A phenylalanine, the only aromatic residue in a largely helical patch of alanines and long polar side chains, distinguishes the site considered here on an antibiotic biosynthesis monooxygenase from the Bacteroidota/Chlorobiota group. The binder is a 119-residue nanobody, and both chains are numbered sequentially. All structures and outcomes described here come from computation, not measurement.

Target sequence: MKQIFIDKFLIPANTGTEFTDRLNYNRNFIKKLEGFIEDSIYQRTDETGNTVLITIAIWQNAEVLARAKAAVQAEYQRIGFNPAELLTKLNITMERDIYNDLAA

Starting nanobody: EVQLVESGGGVVQPGGSLRLSCAASGFTIRDYLLYWYRQAAGIERELIASIYTDGSTFYVDSVKGRFTISRDNSENTMYLQMNSLRAEDTGLYYCAAIRVYRGKLDFYWGQGTLVTVSS

In silico complex, binder last:
């Protein structure tokens, strides 16, 4: 069953590009992994000037999603990137949820 | 056909030792980054150790000083020596191999070998 992996970020105004550069690095990396179907990115500005950014990645099944998460972990370790530290440094909050595709 | 096959898992008492092997077939490990992951019941797989093509290593804090990752390119095999085992080390242990070759990512997984640490 397809897995719909959704992250929602709340990004303070004037945060700069460091976060979105890392996000795009990850998006390019996951496209090479087995079982990747597609991804999308969307944004809006809230009433206080913050950016609300949503990423969606679609995977063929739960096993390939589990392998993809492990591959991202290995790549982040290899390049010395700590996502939790970056989110804290930039005062960015993240919510993550996984959905099943009801259309199938 | 490309395969990674883990072996050496088993039941051991706390404080004991095990040596896991990860034998590759269908490719040579020389140019691959090699990894060990562990997965306890109900938990996502956790990267625990890495060894790179230049022999440099990485360990997560929970295994540092107790586990040693190594590679033997002539035997096409990677190893994980696990000493001073604890109950929290119980889980499935997976090996993985990653290489970027001609702009493509090769990423292979083993099937896992079970390690149980219990008295």
């Amino acid at each position: 069953m397809k897995q719909i992996f959704i992250d929602k970020f709340l990004i303070p105004a004037n945060t700069g590009t460091e976060f979105t550069d890392r996000l795009n690095y990850n998006r390019n990396f996951i496209k090479k992994l087995e079982g990747f179907i597609e991804d999308s990115i969307y944004q809006r500005t809230d009433e206080t000037g913050n950016t609300v950014l949503i990423t969606i990645a679609i995977w063929q099944n739960a096993e390939v999603l589990a392998r993809a998460k492990a591959a991202v972990q290995a790549e982040y370790q290899r390049i010395g990137f700590n996502p939790a530290e970056l989110l804290t440094k930039l005062n960015i909050t993240m919510e993550r949820d996984i959905y099943n595709d009801l259309a199938a | 056909e490309v395969q990674l096959v883990e072996s050496g898992g088993g039941v051991v008492q706390p404080g004991g030792s095990l040596r896991l092997s990860c034998a590759a077939s269908g490719f040579t490990i020389r140019d691959y980054l090699l990894y060990w992951y562990r997965q306890a019941a109900g938990i996502e797989r956790e990267l625990i150790a890495s060894i790179y093509t230049d022999g440099s290593t990485f360990y997560v804090d929970s295994v540092k000083g107790r586990f040693t990752i190594s590679r033997d390119n002539s035997e096409n095999t990677m190893y994980l020596q696990m000493n001073s085992l604890r109950a929290e080390d119980t889980g499935l242990y997976y090996c993985a191999a990653i290489r970027v070759y001609r702009g493509k990512l090769d990423f292979y997984w083993g099937q896992g070998t079970l390690v149980t640490v219990s008295s």

That phenylalanine, target F29, meets L105 of the nanobody's CDR3. Binder Y35, Y37, F107 and W109 cover target A70, A71 and A74, while binder L47, S50, Y52 and F58 surround target Q77. Framework residues E44 and R45 form salt bridges with target K69 and E63, respectively. Each trial modifies the best design so far, called the template, and is compared with it.

Trial 1 combines L105Y and F107E in CDR3, replacing residues that rest against target F29 and A71, respectively. Predicted affinity is much lower, and no reliable binding mode emerges. A carboxylate on a nonpolar surface could be costly, as could a bulkier ring beside F29, but the effects are not separated.

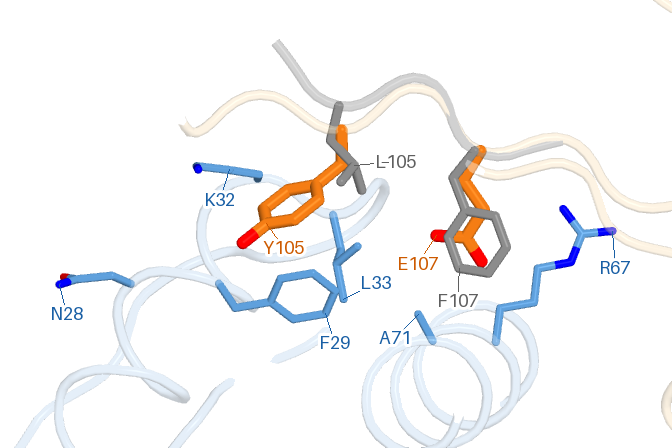
L105Y and F107E overlaid on the template pose near target F29 and A71, with old side chains gray, new ones orange and target residues blue. Here and below, any dashes link polar atoms that lie close in one sampled model; the description keeps to bonds found in a majority of the models.

Trial 2 pairs F58Q, at a CDR2 contact with target Q77, with F107Y, at the contact with target A71. Predicted affinity is essentially unchanged, and the template is retained. Q58 still lies against Q77, while Y107 meets target L33 and hydrogen bonds to the backbone of target E34. Both substitutions appear tolerated, unless their effects cancel.

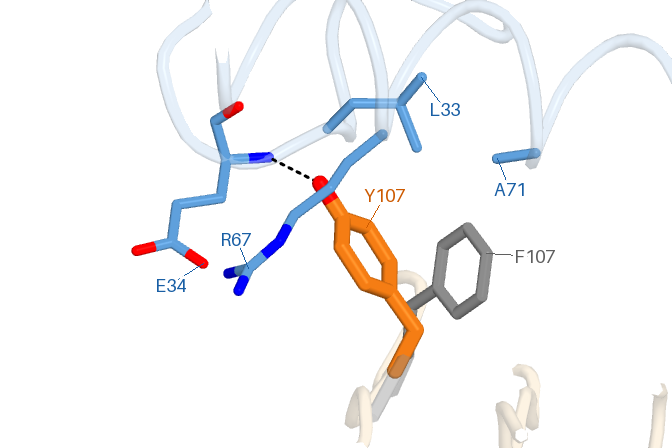
F107Y with target L33, E34, R67 and A71.

In trial 3, L105E alone replaces the leucine that contacts target F29. The calculation strongly disfavors it and cannot place the nanobody with confidence. The likely cause is that glutamate offers less nonpolar surface and is expensive to desolvate beside an aromatic ring.

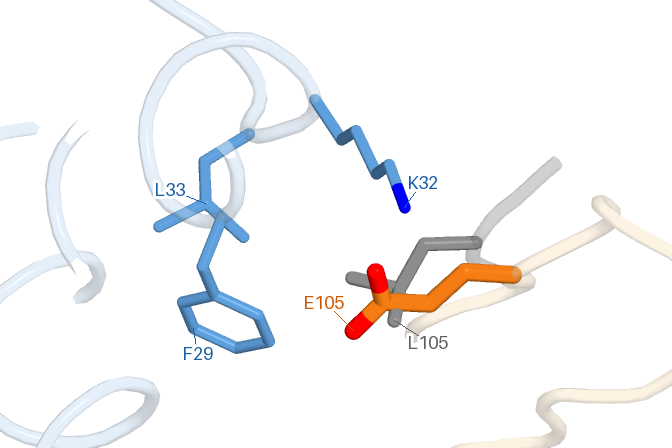
L105E overlaid on the template pose, with target F29, K32 and L33.

Trial 4 introduces V100I at a CDR3 position with no consistent target contact. The variant is a better predicted binder and becomes the template. I100 only grazes target K32, but binder L105 gains a backbone-to-backbone hydrogen bond with K32, and W109 gains a hydrogen bond to target E63 and contact with A66. Binder L33 loses its packing against target R78, and the R45 salt bridge disappears. The larger side chain may act indirectly, by adjusting how the loop sits.

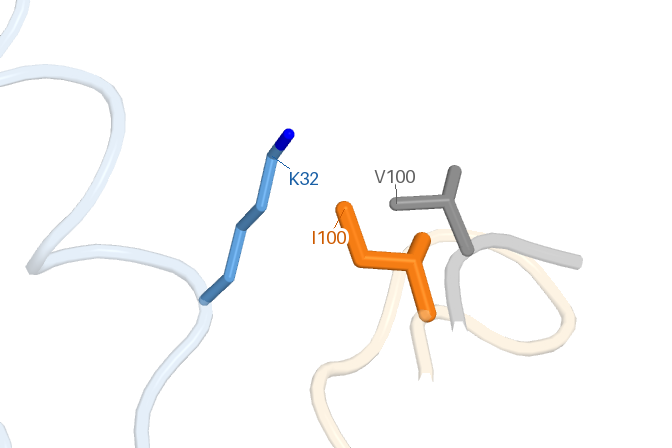
V100I beside target K32.

Trial 5 makes the substitution K104Y, at a CDR3 lysine in marginal contact with target K32. It is computed to be highly unfavorable, leaving no well-defined complex. So slight an original contact does not explain the loss.

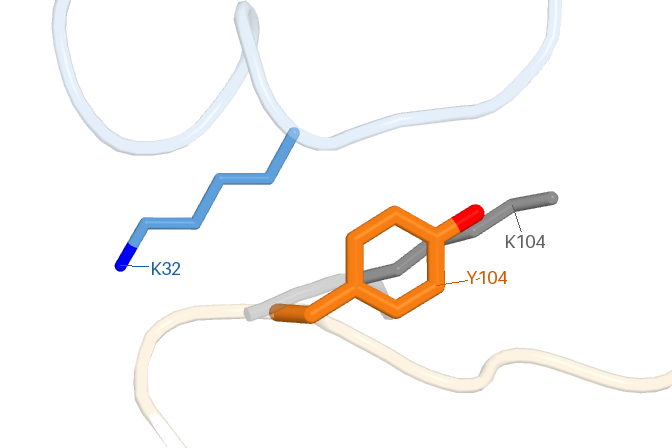
K104Y beside target K32.

Trial 6 combines L33Y in CDR1, where the leucine brushes target R78, with L105K, where the leucine lies against target F29 and L33 and bonds to the K32 backbone. Predicted affinity is far lower. The binding mode is uncertain, and although lysine is not tested alone, the result fits the idea that position 105 accommodates charge poorly.

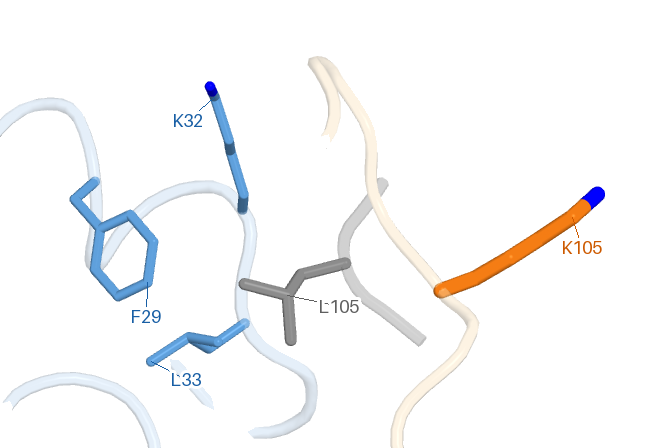
L105K overlaid on the template pose, with target F29, K32 and L33.

In trial 7, Y35F and F58I alter the rings contacting target A74 and Q77, respectively. The pair is strongly disfavored by the calculation, which finds no dependable placement. Either the missing hydroxyl at 35 or the branched side chain at 58 could be responsible.

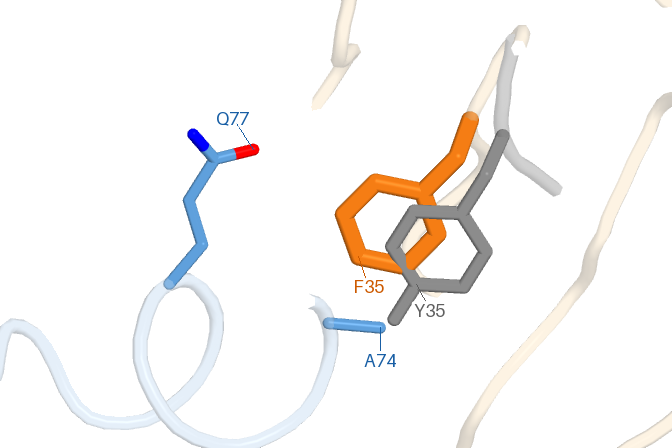
Y35F with target A74 and Q77.

Trial 8 introduces L105P, at the residue whose side chain meets target F29 and L33 and whose backbone bonds to target K32. This is a much poorer predicted binder, without a settled orientation. Proline is nonpolar, but it is shorter than leucine, lacks an amide hydrogen and constrains the backbone, so it plausibly disrupts both kinds of contact.

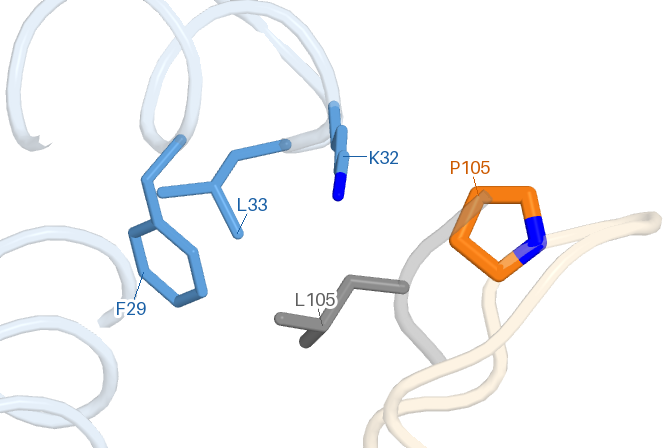
L105P overlaid on the template pose, with target F29, K32 and L33.

Trial 9 joins F58Y, at the contact with target Q77, to G103Y, at a CDR3 glycine that skims target K32. Predicted affinity is higher, and both substitutions enter the template. Each tyrosine keeps roughly its predecessor's contact, while the backbone of binder Y101 gains a hydrogen bond to K32. Hydrogen bonds from binder R45 to target Q73 and from W109 to target E63 are lost. Replacing glycine may steady CDR3, but neither substitution can be credited alone.

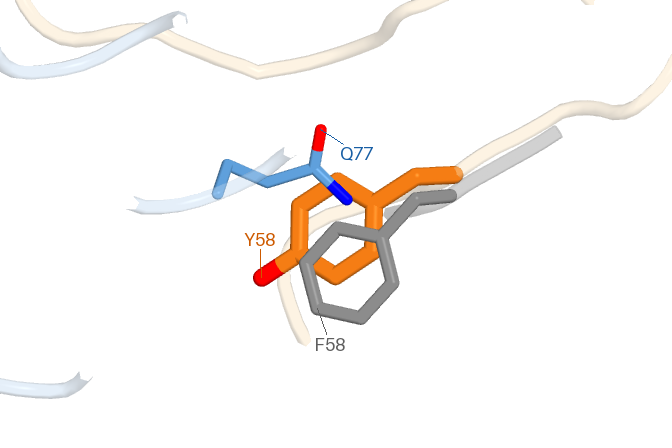
F58Y beside target Q77.

Trial 10 combines S50V, at a serine lightly touching target Q77, with I98Y, at an isoleucine against target A71. The combination is computed to be very unfavorable. V50 remains marginal, whereas Y98 reaches target F29 and hydrogen bonds to E75. Other contacts appear, including the R45 salt bridge, but binder L47 and Y52 lose packing against target Q73 and R78, and Y101 loses its bond to target K32. The new interactions may come at the price of shifting the existing interface.

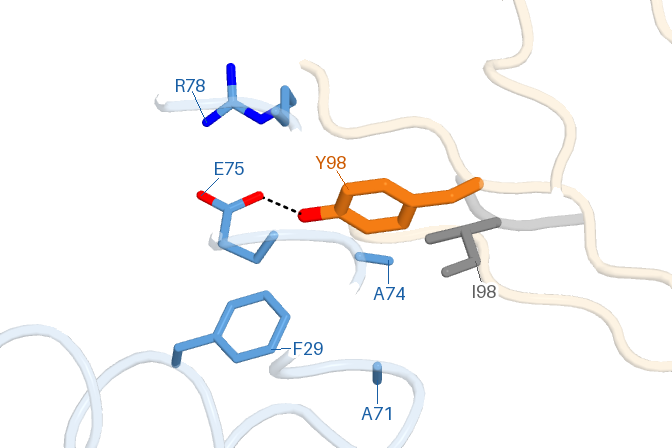
I98Y with target F29, A71, A74, E75 and R78.

In trial 11, Y52W enlarges a CDR2 ring lying against target R78, and Y101T replaces the residue whose backbone bonds to target K32. Predicted affinity is much lower. W52 contacts both Q77 and R78 of the target, but T101 has no persistent contact, and binder L105 loses its hydrogen bond and packing with K32. Loosening of CDR3 is a plausible cause, though either substitution could initiate it.

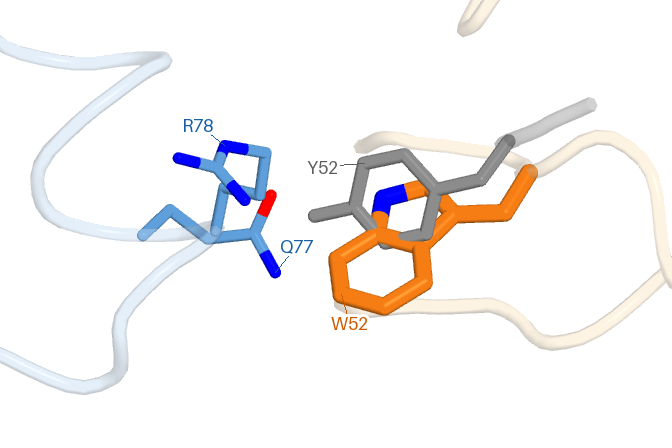
Y52W with target Q77 and R78.

Trial 12 applies K104Y to the template that now carries Y103, with the lysine still at the fringe of target K32. The calculation strongly disfavors the change. Y104 is equally peripheral, and although the R45 salt bridge returns, binder L105 loses its backbone bond to K32, and F107 and W109 lose contact with target A70 and A66, respectively. Together with trial 5, this suggests that position 104 influences how the neighboring residues are presented.

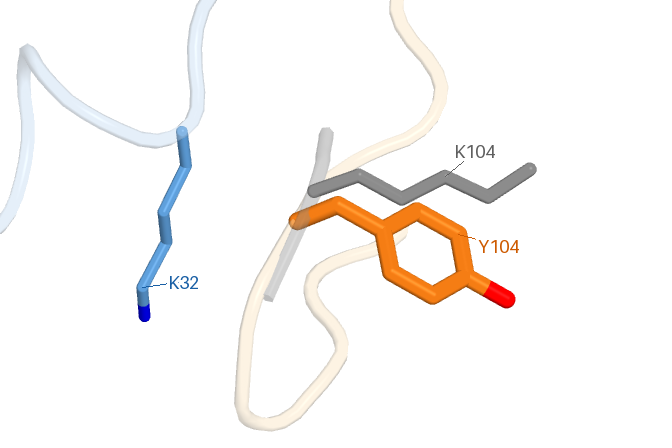
K104Y in the Y103-containing template, beside target K32.

Trial 13 pairs Y52S with I98W, changing residues in contact with target R78 and A71, respectively. The result is a far poorer predicted binder whose position is unresolved. Serine probably gives up the packing against R78, and tryptophan may be too large for the space over the alanines.

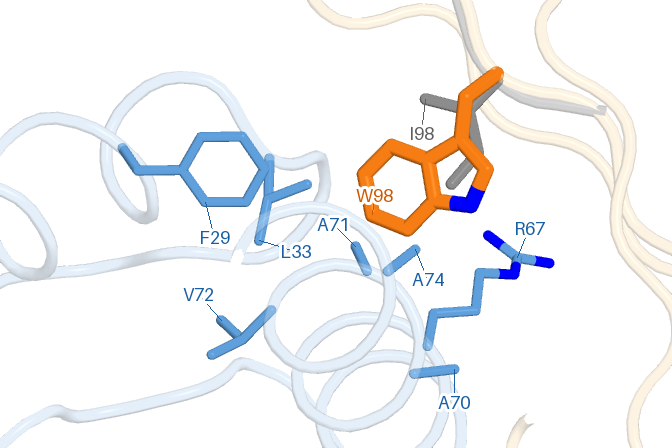
I98W overlaid on the template pose, near target F29, A70, A71 and A74.

Trial 14 introduces Y101E and L105R, where both original residues bond through their backbones to target K32 and the leucine also contacts target F29 and L33. Predicted affinity is sharply lower, and no convincing complex forms in the model. Charge at 105 is again a likely contributor, although E101 may share responsibility.

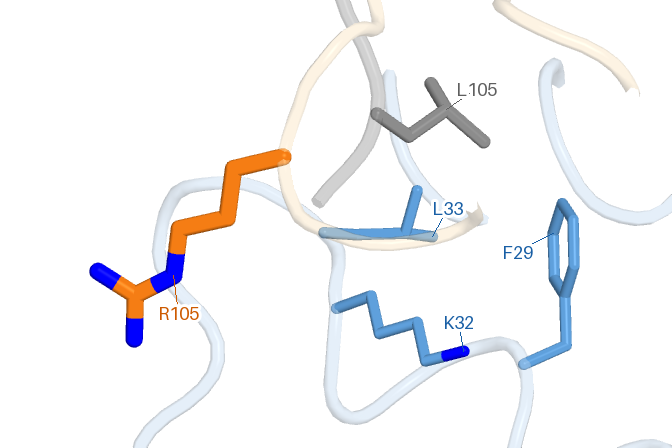
L105R with target F29, K32 and L33.

In trial 15, Y35F and Y101F remove the hydroxyls from the tyrosine over target A74 and the tyrosine whose backbone bonds to target K32. The pair is computed to be highly unfavorable, with no trustworthy binding geometry. The contacts do not explain this, since phenylalanine could in principle preserve both. Y35F is shared with trial 7, which casts suspicion on it without isolating it.

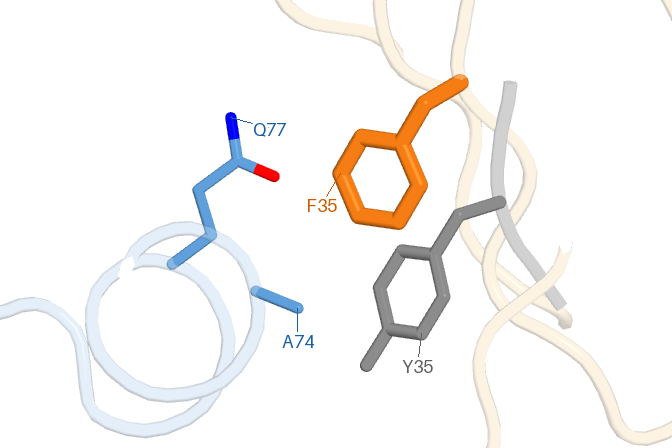
Y35F near target A74 and Q77.

Trial 16 combines Y58H, at the contact with target Q77, with I100Q, at an isoleucine loosely bordering target F29, K32, E75 and R78. The calculation favors the variant, and both substitutions are kept. H58 maintains the Q77 contact, while Q100 lies against F29 and hydrogen bonds to K32 and E75. Binder R45 regains its backbone bond to target Q73, and L105 loses packing with K32. Glutamine seems suited to this mixed surface, offering methylene groups to the ring and an amide to the opposite charges, though its effect is not separated from that of H58.

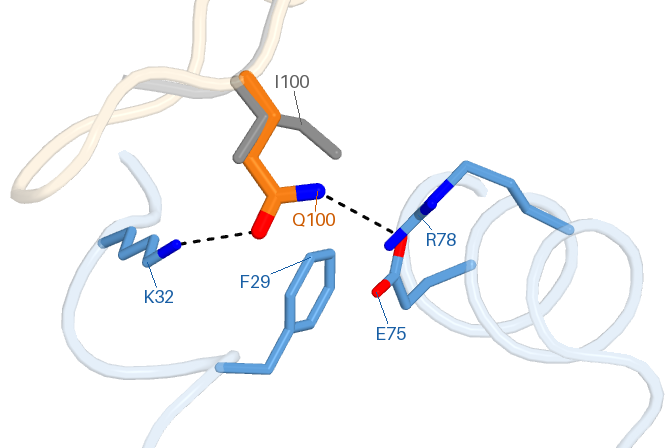
I100Q with target F29, K32, E75 and R78.

The trial 16 variant is the best design overall and a far better predicted binder than the starting nanobody, with a confidently modelled interface. Its net substitutions are F58H, V100Q and G103Y.

Final nanobody: EVQLVESGGGVVQPGGSLRLSCAASGFTIRDYLLYWYRQAAGIERELIASIYTDGSTHYVDSVKGRFTISRDNSENTMYLQMNSLRAEDTGLYYCAAIRQYRYKLDFYWGQGTLVTVSS

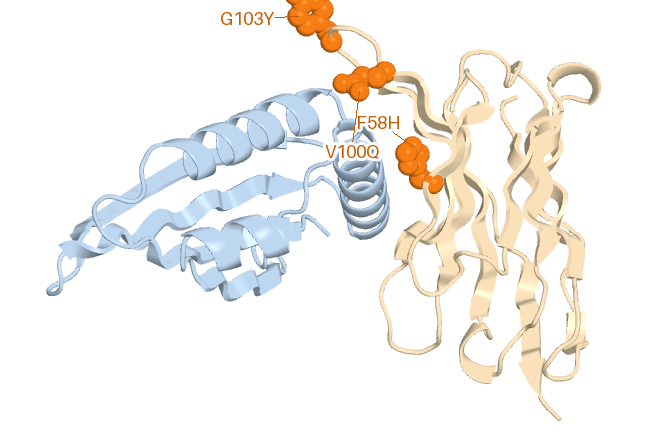
The final complex, with the target pale blue, the binder pale orange and the side chains that differ from the start as orange spheres.

The predictions favor a binder that covers the target's alanine-rich helical face with aromatic side chains, here Y35, Y37, F107 and W109, and complements its polar residues with E44 at target K69, L47 at Q73, and S50 and Y52 at Q77. Binder position 58 appears permissive, since phenylalanine, tyrosine, glutamine and histidine all keep the Q77 contact. Around target F29, the favored arrangement is leucine at binder position 105, backbone hydrogen bonds from 101 and 105 to target K32, and a glutamine at 100 that reaches target K32 and E75.

The predictions disfavor charge or proline at binder position 105 and tyrosine at 104. On the weaker evidence of paired substitutions, they also argue against large aromatics at 98 and against replacing the tyrosines at 35, 52 and 101. Variants that gain contacts while giving up a CDR3 backbone bond to target K32 are consistently poorer predicted binders.